# Fitting a nanobody to a DUF3954 domain-containing protein

The surface before us belongs to a DUF3954 domain-containing protein. It is built from short strands, the loops around them and the start of the chain, and it mixes aromatic and aliphatic side chains with charged ones and exposed backbone.

Here is the target: MNKYGGTLTKISTLEVGTKFYVVNGAWDGEVVEKDGIKQLIVGRGRTIPLTGKNAEYELYIDIKKNA

And here is the starting nanobody, our binder: QVQLVETGGGLVQAGGSLRLSCAASGNISGIITMGWFRQAPGKQRELVAAIQDDGITRYADSVKGRFTISRDNTKGSVYLQMNSLKPEDTAVYYCAAYYVSDDLELQPYWGRGTQVTVSS

In silico complex, binder last:
């Protein structure tokens, strides 16, 4: 299993609006939509489009409830 | 690639203070967060504090008000000021960084760790 906790999750499968805590990376992530394209927020307003090879991107996360 | 080196650990009396330093070397411009994790024998590694590239900080509840994380972006360095230390703060403290490459790859980097021991 994983060393640090959390669940290994393909980020592109998360619904827009999902907020999560990245285990062992110590940062808060969020899935948003921009111009019809799902994005992962990576700080300071920067986003990574979850398309192409990035659609397969995976992180160990804990989903935040009641966001 | 990024390398992380911790310094500043040691033995301290309860109620005392220590300051940990972590220097990042290599291509530091892609770092999105830096922080400190700790692991006591027989326990899971846990977050202590983190600071994002925009200055937002996060602390474990057990250290809020006692520990302060700060960052020198020009040197790629992060510091942890630990005040009012308690025996339960005894652990190996690891510096960590999350890095975003030009290829949008997120990877954690870890230091070797530095021992902090708080005696009663």
């Amino acid at each position: 299993m994983n060393k640090y906790g959390g669940t290994l999750t393909k980020i592109s499968t998360l619904e827009v609006g999902t907020k999560f805590y990245v285990v062992n990376g110590a940062w808060d992530g969020e899935v948003v939509e921009k111009d019809g394209i799902k994005q992962l927020i990576v700080g300071r307003g920067r986003t990574i489009p979850l398309t192409g090879k990035n659609a397969e991107y995976e992180l160990y996360i804990d989903i935040k409830k009641n966001a | 690639q990024v390398q992380l080196v911790e310094t500043g650990g040691g033995l301290v009396q309860a109620g005392g203070s220590l300051r940990l330093s972590c220097a990042a070397s290599g291509n530091i411009s892609g770092i999105i967060t830096m922080g400190w994790f700790r692991q006591a024998p027989g326990k899971q590694r846990e977050l202590v504090a983190a600071i994002q590239d925009d200055g937002i900080t996060r602390y474990a509840d057990s250290v809020k008000g006692r520990f302060t994380i700060s960052r020198d972006n020009t040197k790629g360095s992060v510091y942890l000021q630990m005040n009012s230390l308690k025996p339960e703060d005894t652990a190996v403290y690891y510096c960590a960084a999350y890095y975003v490459s030009d290829d949008l790859e997120l990877q954690p980097y870890w230091g070797r760790g530095t021992q902090v021991t708080v005696s009663s």

Every structure we discuss is predicted, and every verdict on binding is computed from those structures rather than measured. At each step, mutations are made in the working design, meaning the best binder so far, and the variant is compared with it. We begin with a nanobody that has no reliable placement on the target.

## Q52L, Y98W and L104F

Is the variant with Q52L in CDR2 and Y98W and L104F in CDR3 predicted to be the better binder? Yes, far better, and it becomes the working design.

The binder now settles into a definite position. Its Trp98 lies against target Val22, Asn24, Gly25, Trp27 and Leu59, and hydrogen bonds to the backbone of that asparagine. Binder Leu52 also meets target Trp27, while Phe104 rests on target Pro49 and bonds through its backbone to target Asn54. A broad indole plausibly suits this largely nonpolar patch, but the three mutations arrive together and share the credit.

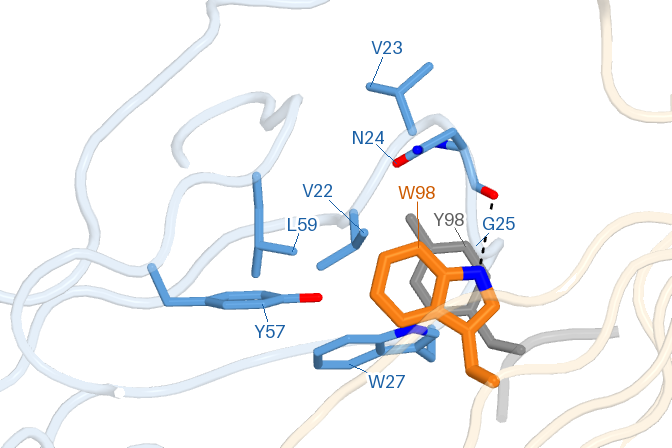
Y98W is shown with the old side chain gray, the new one orange, and target residues including Asn24, Trp27 and Leu59 blue. Throughout, dashed lines are the polar contacts of just the one model drawn; the text counts only contacts that most of the models share.

## W98T

Would you call W98T a gain or a loss for predicted binding? Seemingly a large loss, so we keep Trp98.

The variant can no longer be placed with confidence. Threonine is probably too short to span the surface from target Val22 to Leu59 as the indole does. Since nothing else changes, we learn that the working design depends on this tryptophan.

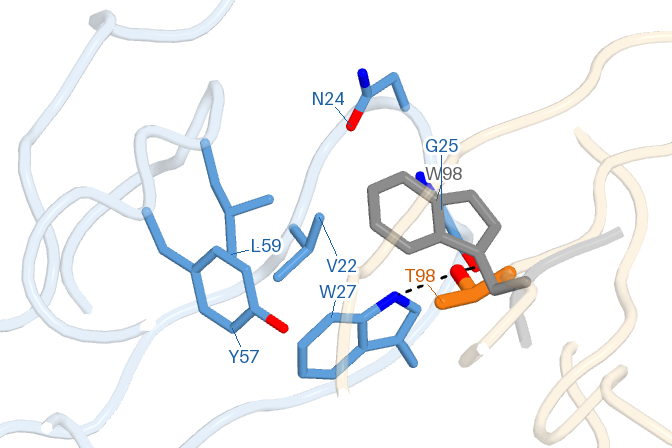
W98T is shown beside target Val22, Asn24, Trp27 and Leu59.

## F104R

Is predicted binding diminished by F104R? No, it is about the same, and the working design stays as it is.

Like the phenylalanine, binder Arg104 leans on target Pro49 and keeps the backbone hydrogen bond to target Asn54, although binder Trp98 loses touch with target Val22. A backbone bond needs no particular side chain, and arginine's long stem can presumably stand in for the ring.

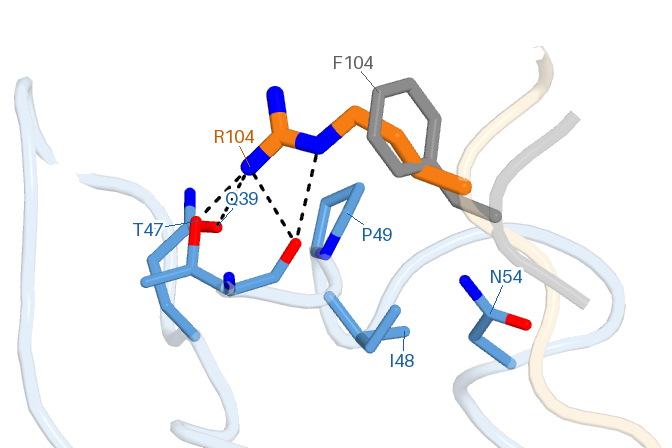
F104R is shown near target Thr47, Pro49 and Asn54.

## D54S, D103S and F104R

Weaker or stronger: the binder with D54S, D103S and F104R? Weaker, by prediction, and none is carried forward.

In CDR2, Asp54 forms a salt bridge with target Arg44, whereas Ser54 finds no lasting partner. Binder Asp53 takes up that bridge, but other contacts go, including binder Ile32 against target Arg46. Binder position 103 has no stable contact either way, and position 104 keeps its partners. Suspicion therefore falls on D54S, though this step cannot isolate it.

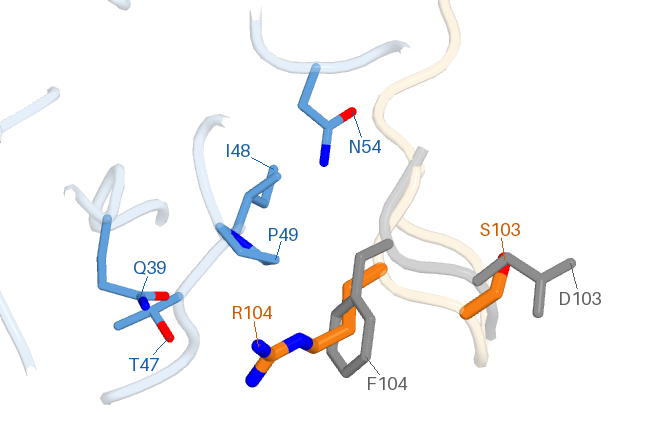
F104R and D103S are shown with target Thr47, Pro49 and Asn54.

## S29L and L106D

True or false: with S29L and L106D, the binder is expected to hold less tightly than the working design. True, far less tightly, and we discard both.

No dependable complex emerges. Beforehand, Ser29 in CDR1 only grazes target Arg46, while Leu106 in CDR3 nestles among target Trp27, Ile48 and Tyr57. Burying a carboxylate among such nonpolar groups is costly, which makes L106D the likelier cause.

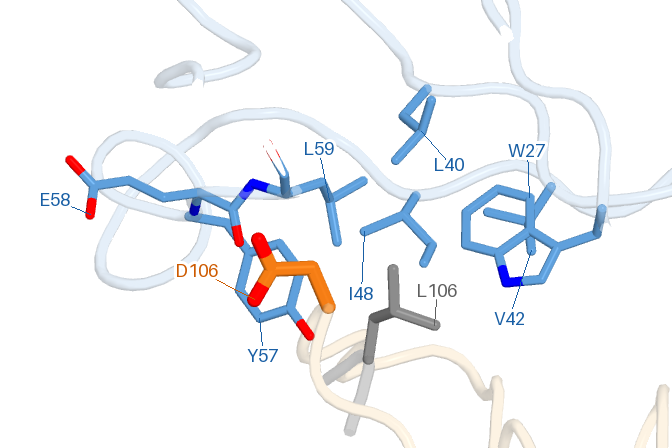
L106D is laid onto the earlier design's pose, among target Trp27, Ile48 and Tyr57.

## D54S

Is the variant with D54S alone predicted to be the better binder? No, it is predicted worse, so Asp54 stays.

Serine gives up both the packing and the salt bridge with target Arg44. Farther off, binder Gln44, Arg45 and Arg58 lose hydrogen bonds to the target backbone. We can infer that an acid facing this arginine helps seat the wider interface.

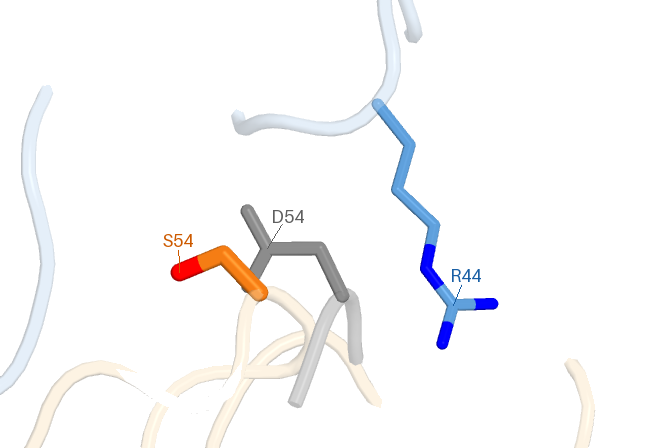
D54S is shown beside target Arg44.

## T33N, L52Y and E105R

In your view, are T33N, L52Y and E105R a gain or a loss for modelled binding? Seemingly a wash, and we do not adopt them.

In CDR1, Thr33 only brushes target Gly25 and Trp27, whereas Asn33 bonds to that glycine's backbone. Binder Tyr52 keeps the contact with target Trp27 and bonds to the backbone of target Ala26, but binder Arg58 loses its own bond there. Meanwhile E105R turns a glancing contact with target Lys53 into a meeting of positive charges. The gains and costs may simply cancel.

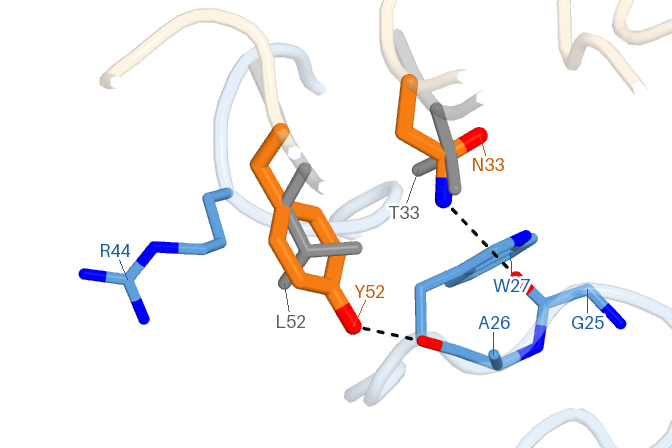
L52Y and T33N are shown with target Gly25, Ala26 and Trp27.

## Q107R and P108D

Is computed binding diminished by Q107R and P108D in CDR3? No, it is enhanced, and both join the working design.

The old residues each skim target Tyr57. Afterwards binder Arg107 has no persistent contact, Asp108 just reaches target Asn24, and binder Leu52 slips off target Trp27. These contacts do not explain the improvement.

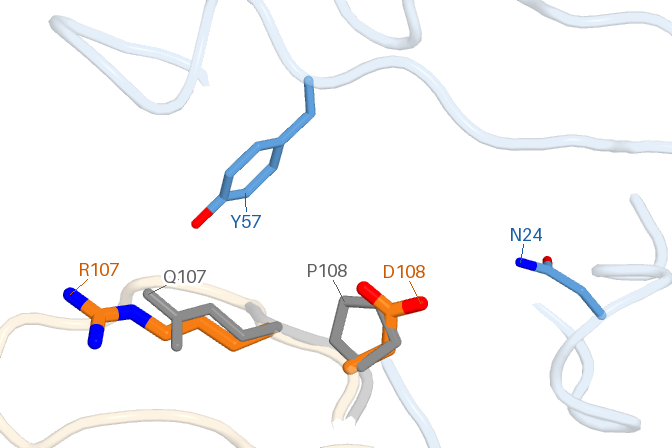
P108D and Q107R are shown near target Asn24 and Tyr57.

## T33Q, D54N and L106F

Weaker or stronger: the binder with T33Q, D54N and L106F? Much weaker in the prediction, so the working design stands.

The variant finds no convincing position. Asn54 lacks the charge that pairs with target Arg44, and Phe106 may be too bulky where leucine fits against target Trp27, Ile48, Tyr57 and Leu59. Gln33 also adds length near target Gly25. Any of these could contribute.

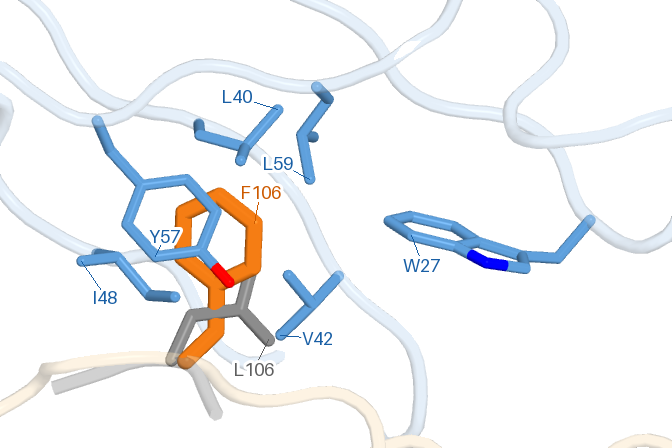
L106F is shown among target Trp27, Ile48, Tyr57 and Leu59.

## T33S and F104R

True or false: T33S with F104R is predicted to bind less tightly than the working design. False; the prediction is tighter binding, and we keep both.

Where threonine makes only light contact, binder Ser33 hydrogen bonds to the backbone of target Gly25 and presses against target Trp27. Its CDR1 neighbours adjust: Gly30 and Ile31 gain backbone bonds to target Arg46, and Ile32 leaves that arginine for target Trp27. Binder Arg104 retains the contacts with target Pro49 and Asn54.

Because F104R alone makes little difference in an earlier design, the smaller serine may be letting CDR1 settle closer. T33S is not tested by itself, however.

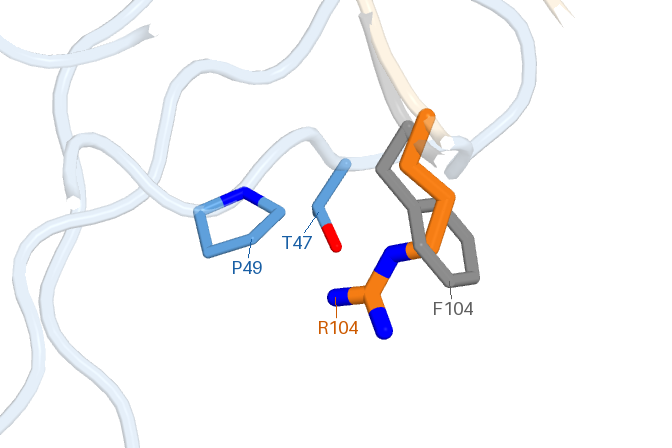
F104R is shown beside target Thr47 and Pro49.

## W98Y and L106F

Is the variant with W98Y and L106F predicted to bind better? No, far worse, and both are dropped.

Binder Tyr98 hydrogen bonds to target Asn24 and still covers target Gly25, but loses the indole's reach to target Val22, Trp27 and Leu59. Binder Phe106 picks up target Leu40 and Val42 while giving up target Leu59 and the backbone bond to target Tyr57. CDR1 also loses its bonds to target Arg46. Shape seems to matter here beyond simply offering an aromatic ring.

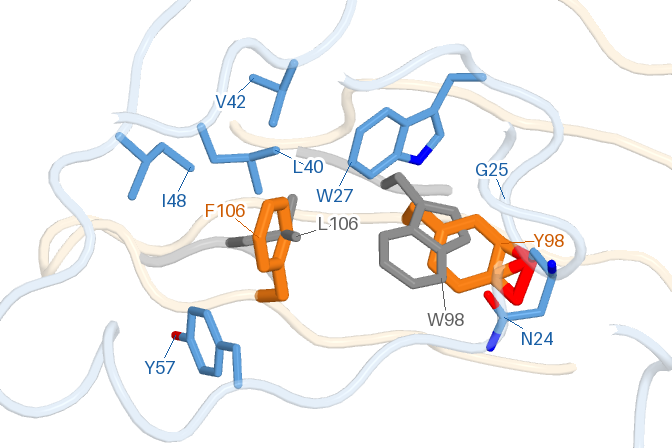
L106F and W98Y are shown with target Asn24, Trp27, Val42 and Tyr57.

## Y99L

Would you expect Y99L to be a gain or a loss for binding? A gain, by prediction, and it enters the working design.

Neither tyrosine nor leucine at this CDR3 position holds on to the target. Yet binder Val100 now meets target Val42, and binder Arg104 bonds to target Thr47, while binder Asp53 loses a backbone bond to target Arg44. The benefit appears indirect, perhaps through the shape of the loop.

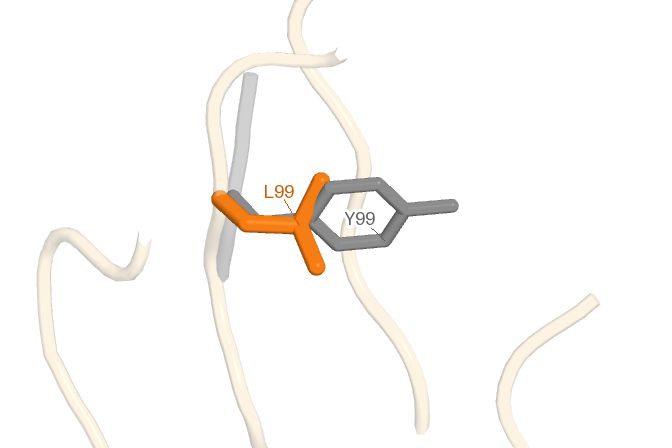
Y99L is shown with no target residue close enough to be drawn.

## L52G and R58Y

Is modelled binding diminished by L52G and R58Y in CDR2? Yes, greatly, so neither is retained.

Binder Arg58 makes a salt bridge with target Asp28 and a hydrogen bond to the backbone of target Ala26. Tyrosine does neither, merely grazing target Tyr21 and Ala26. Gly52 gives up only a faint contact, though it may loosen the binder's loop. Losing the arginine's polar grip is a reasonable explanation, but the two effects are entangled.

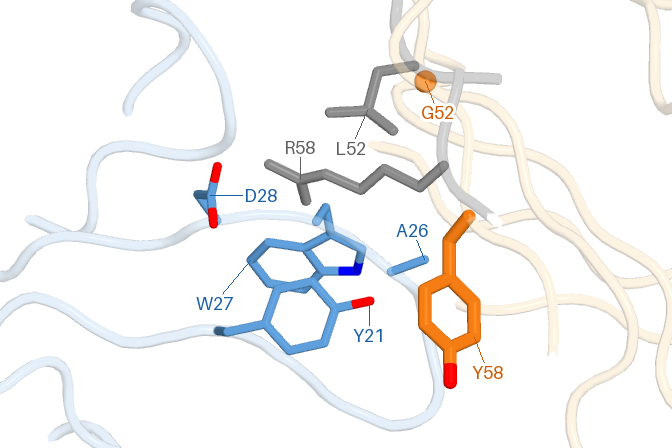
R58Y and L52G are shown with target Tyr21, Ala26, Trp27 and Asp28.

## S33D and W98S

Weaker or stronger: the binder with S33D and W98S? Far weaker, as computed, and we leave both behind.

The complex has no trustworthy arrangement. Binder Ser33 and Trp98 both engage target Gly25 and Trp27, so the pair probably disturbs one patch twice, stripping away its cover and setting a charge beside it.

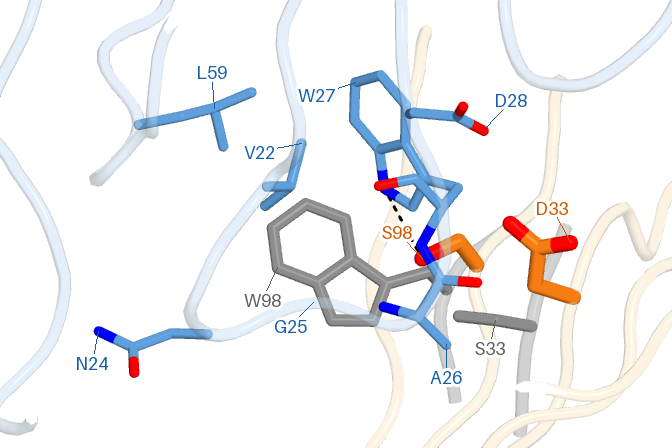
W98S and S33D are shown around target Asn24, Gly25 and Trp27.

## I32F and W98T

True or false: I32F with W98T is expected to bind less tightly than the working design. True, by a wide margin, so we keep neither.

Binder Phe32 extends isoleucine's contacts with target Trp27 and Val42 to target Gly43 and Arg46. But of the tryptophan's partners, Thr98 retains only target Trp27, and binder Ser33 shifts its hydrogen bond from target Gly25 to Ala26. Extra bulk in CDR1 apparently cannot repay what CDR3 loses.

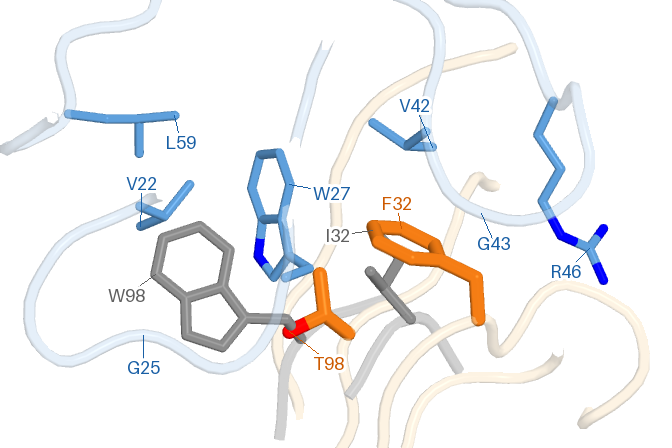
I32F and W98T are shown with target Gly25, Trp27, Val42 and Arg46.

## R58G and L106I

Is the variant with R58G and L106I predicted to be the better binder? No, far worse, and the working design is unchanged.

Its placement becomes uncertain. Glycine cannot bridge to target Asp28, and isoleucine, branching nearer the backbone than leucine, may sit awkwardly between target Trp27 and Tyr57. We cannot tell how much that subtler mutation costs.

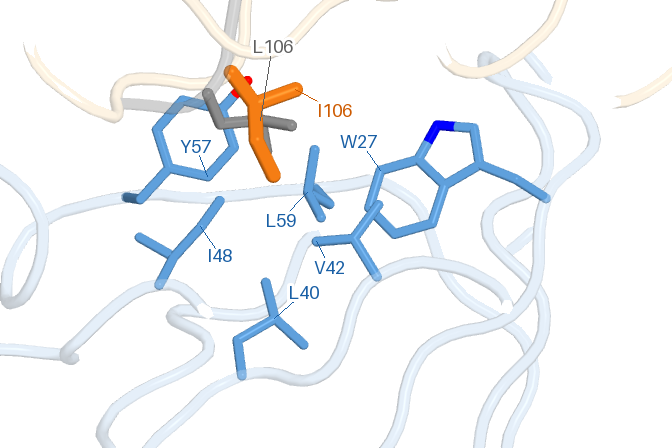
L106I is shown among target Trp27, Ile48, Tyr57 and Leu59.

## R58I, E105R and L106R

Would you judge R58I, E105R and L106R a gain or a loss for predicted binding? Seemingly a heavy loss, and all are set aside.

Again no reliable complex forms. Ile58 forfeits the salt bridge with target Asp28. Binder Glu105 by now pairs with target Lys53, which arginine would repel, and Arg106 brings charge into the nonpolar patch around target Ile48. Each is a plausible cause.

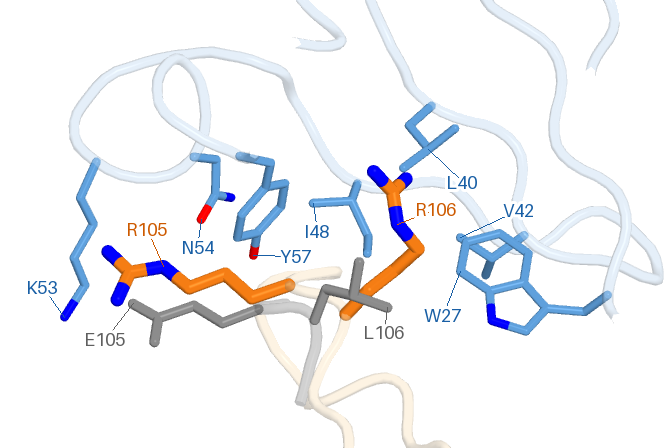
L106R and E105R are laid onto the earlier design's pose, near target Trp27, Ile48, Lys53 and Tyr57.

## R58K and W98S

Is predicted binding diminished by R58K and W98S? Yes, it is diminished, and neither is kept.

Binder Lys58 preserves arginine's bonds to target Ala26 and Asp28. Binder Ser98 hydrogen bonds to target Trp27 but loses the indole's broad packing and its bond to target Asn24, the likelier source of the decline. The contacts do not clearly explain why this loss is milder than in other steps that replace Trp98.

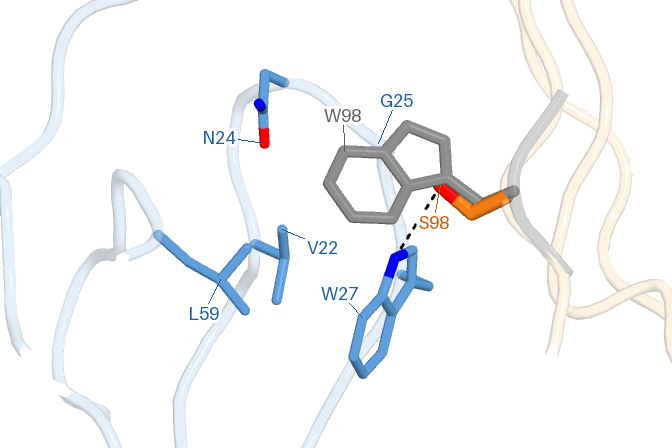
W98S is shown beside target Asn24, Gly25, Trp27 and Leu59.

## T33S, Q52L, Y98W, Y99L, L104R, Q107R and P108D together

The best design overall carries these mutations relative to the start: QVQLVETGGGLVQAGGSLRLSCAASGNISGIISMGWFRQAPGKQRELVAAILDDGITRYADSVKGRFTISRDNTKGSVYLQMNSLKPEDTAVYYCAAWLVSDDRELRDYWGRGTQVTVSS

It is predicted to bind far better than the starting nanobody, and its interface is modelled with confidence.

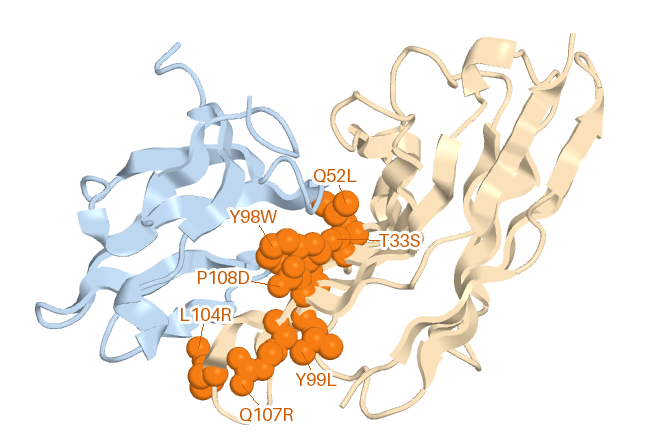
The whole final complex is shown with the target pale blue, the binder pale orange, and side chains that differ from the start as orange spheres.

So what does this target want? The predictions favor well-fitted nonpolar cover around target Trp27 and Leu59, supplied by binder Trp98 and Leu106. Every variant replacing either fares worse, though only the tryptophan is tested alone. Beside them, the favored design has a small hydrogen-bonding residue, Ser33, against the backbone of target Gly25.

Around that centre, the predictions favor complementary charges: binder Asp54 near target Arg44, binder Arg58 against target Asp28 and, less certainly, binder Glu105 against target Lys53. Binder position 104 accepts phenylalanine or arginine over target Pro49. Leu99 and the Arg107–Asp108 pair help the binder with little direct contact. Its framework residues Phe37, Gln44, Arg45, Leu47 and Trp110 cover the target's N-terminus and the stretch from target Asn24 to Ala26, but their preferences are untested.

The predictions argue against shrinking binder Trp98, putting charge or a different shape at position 106, and removing the negative charge at 54 or the positive charge at 58.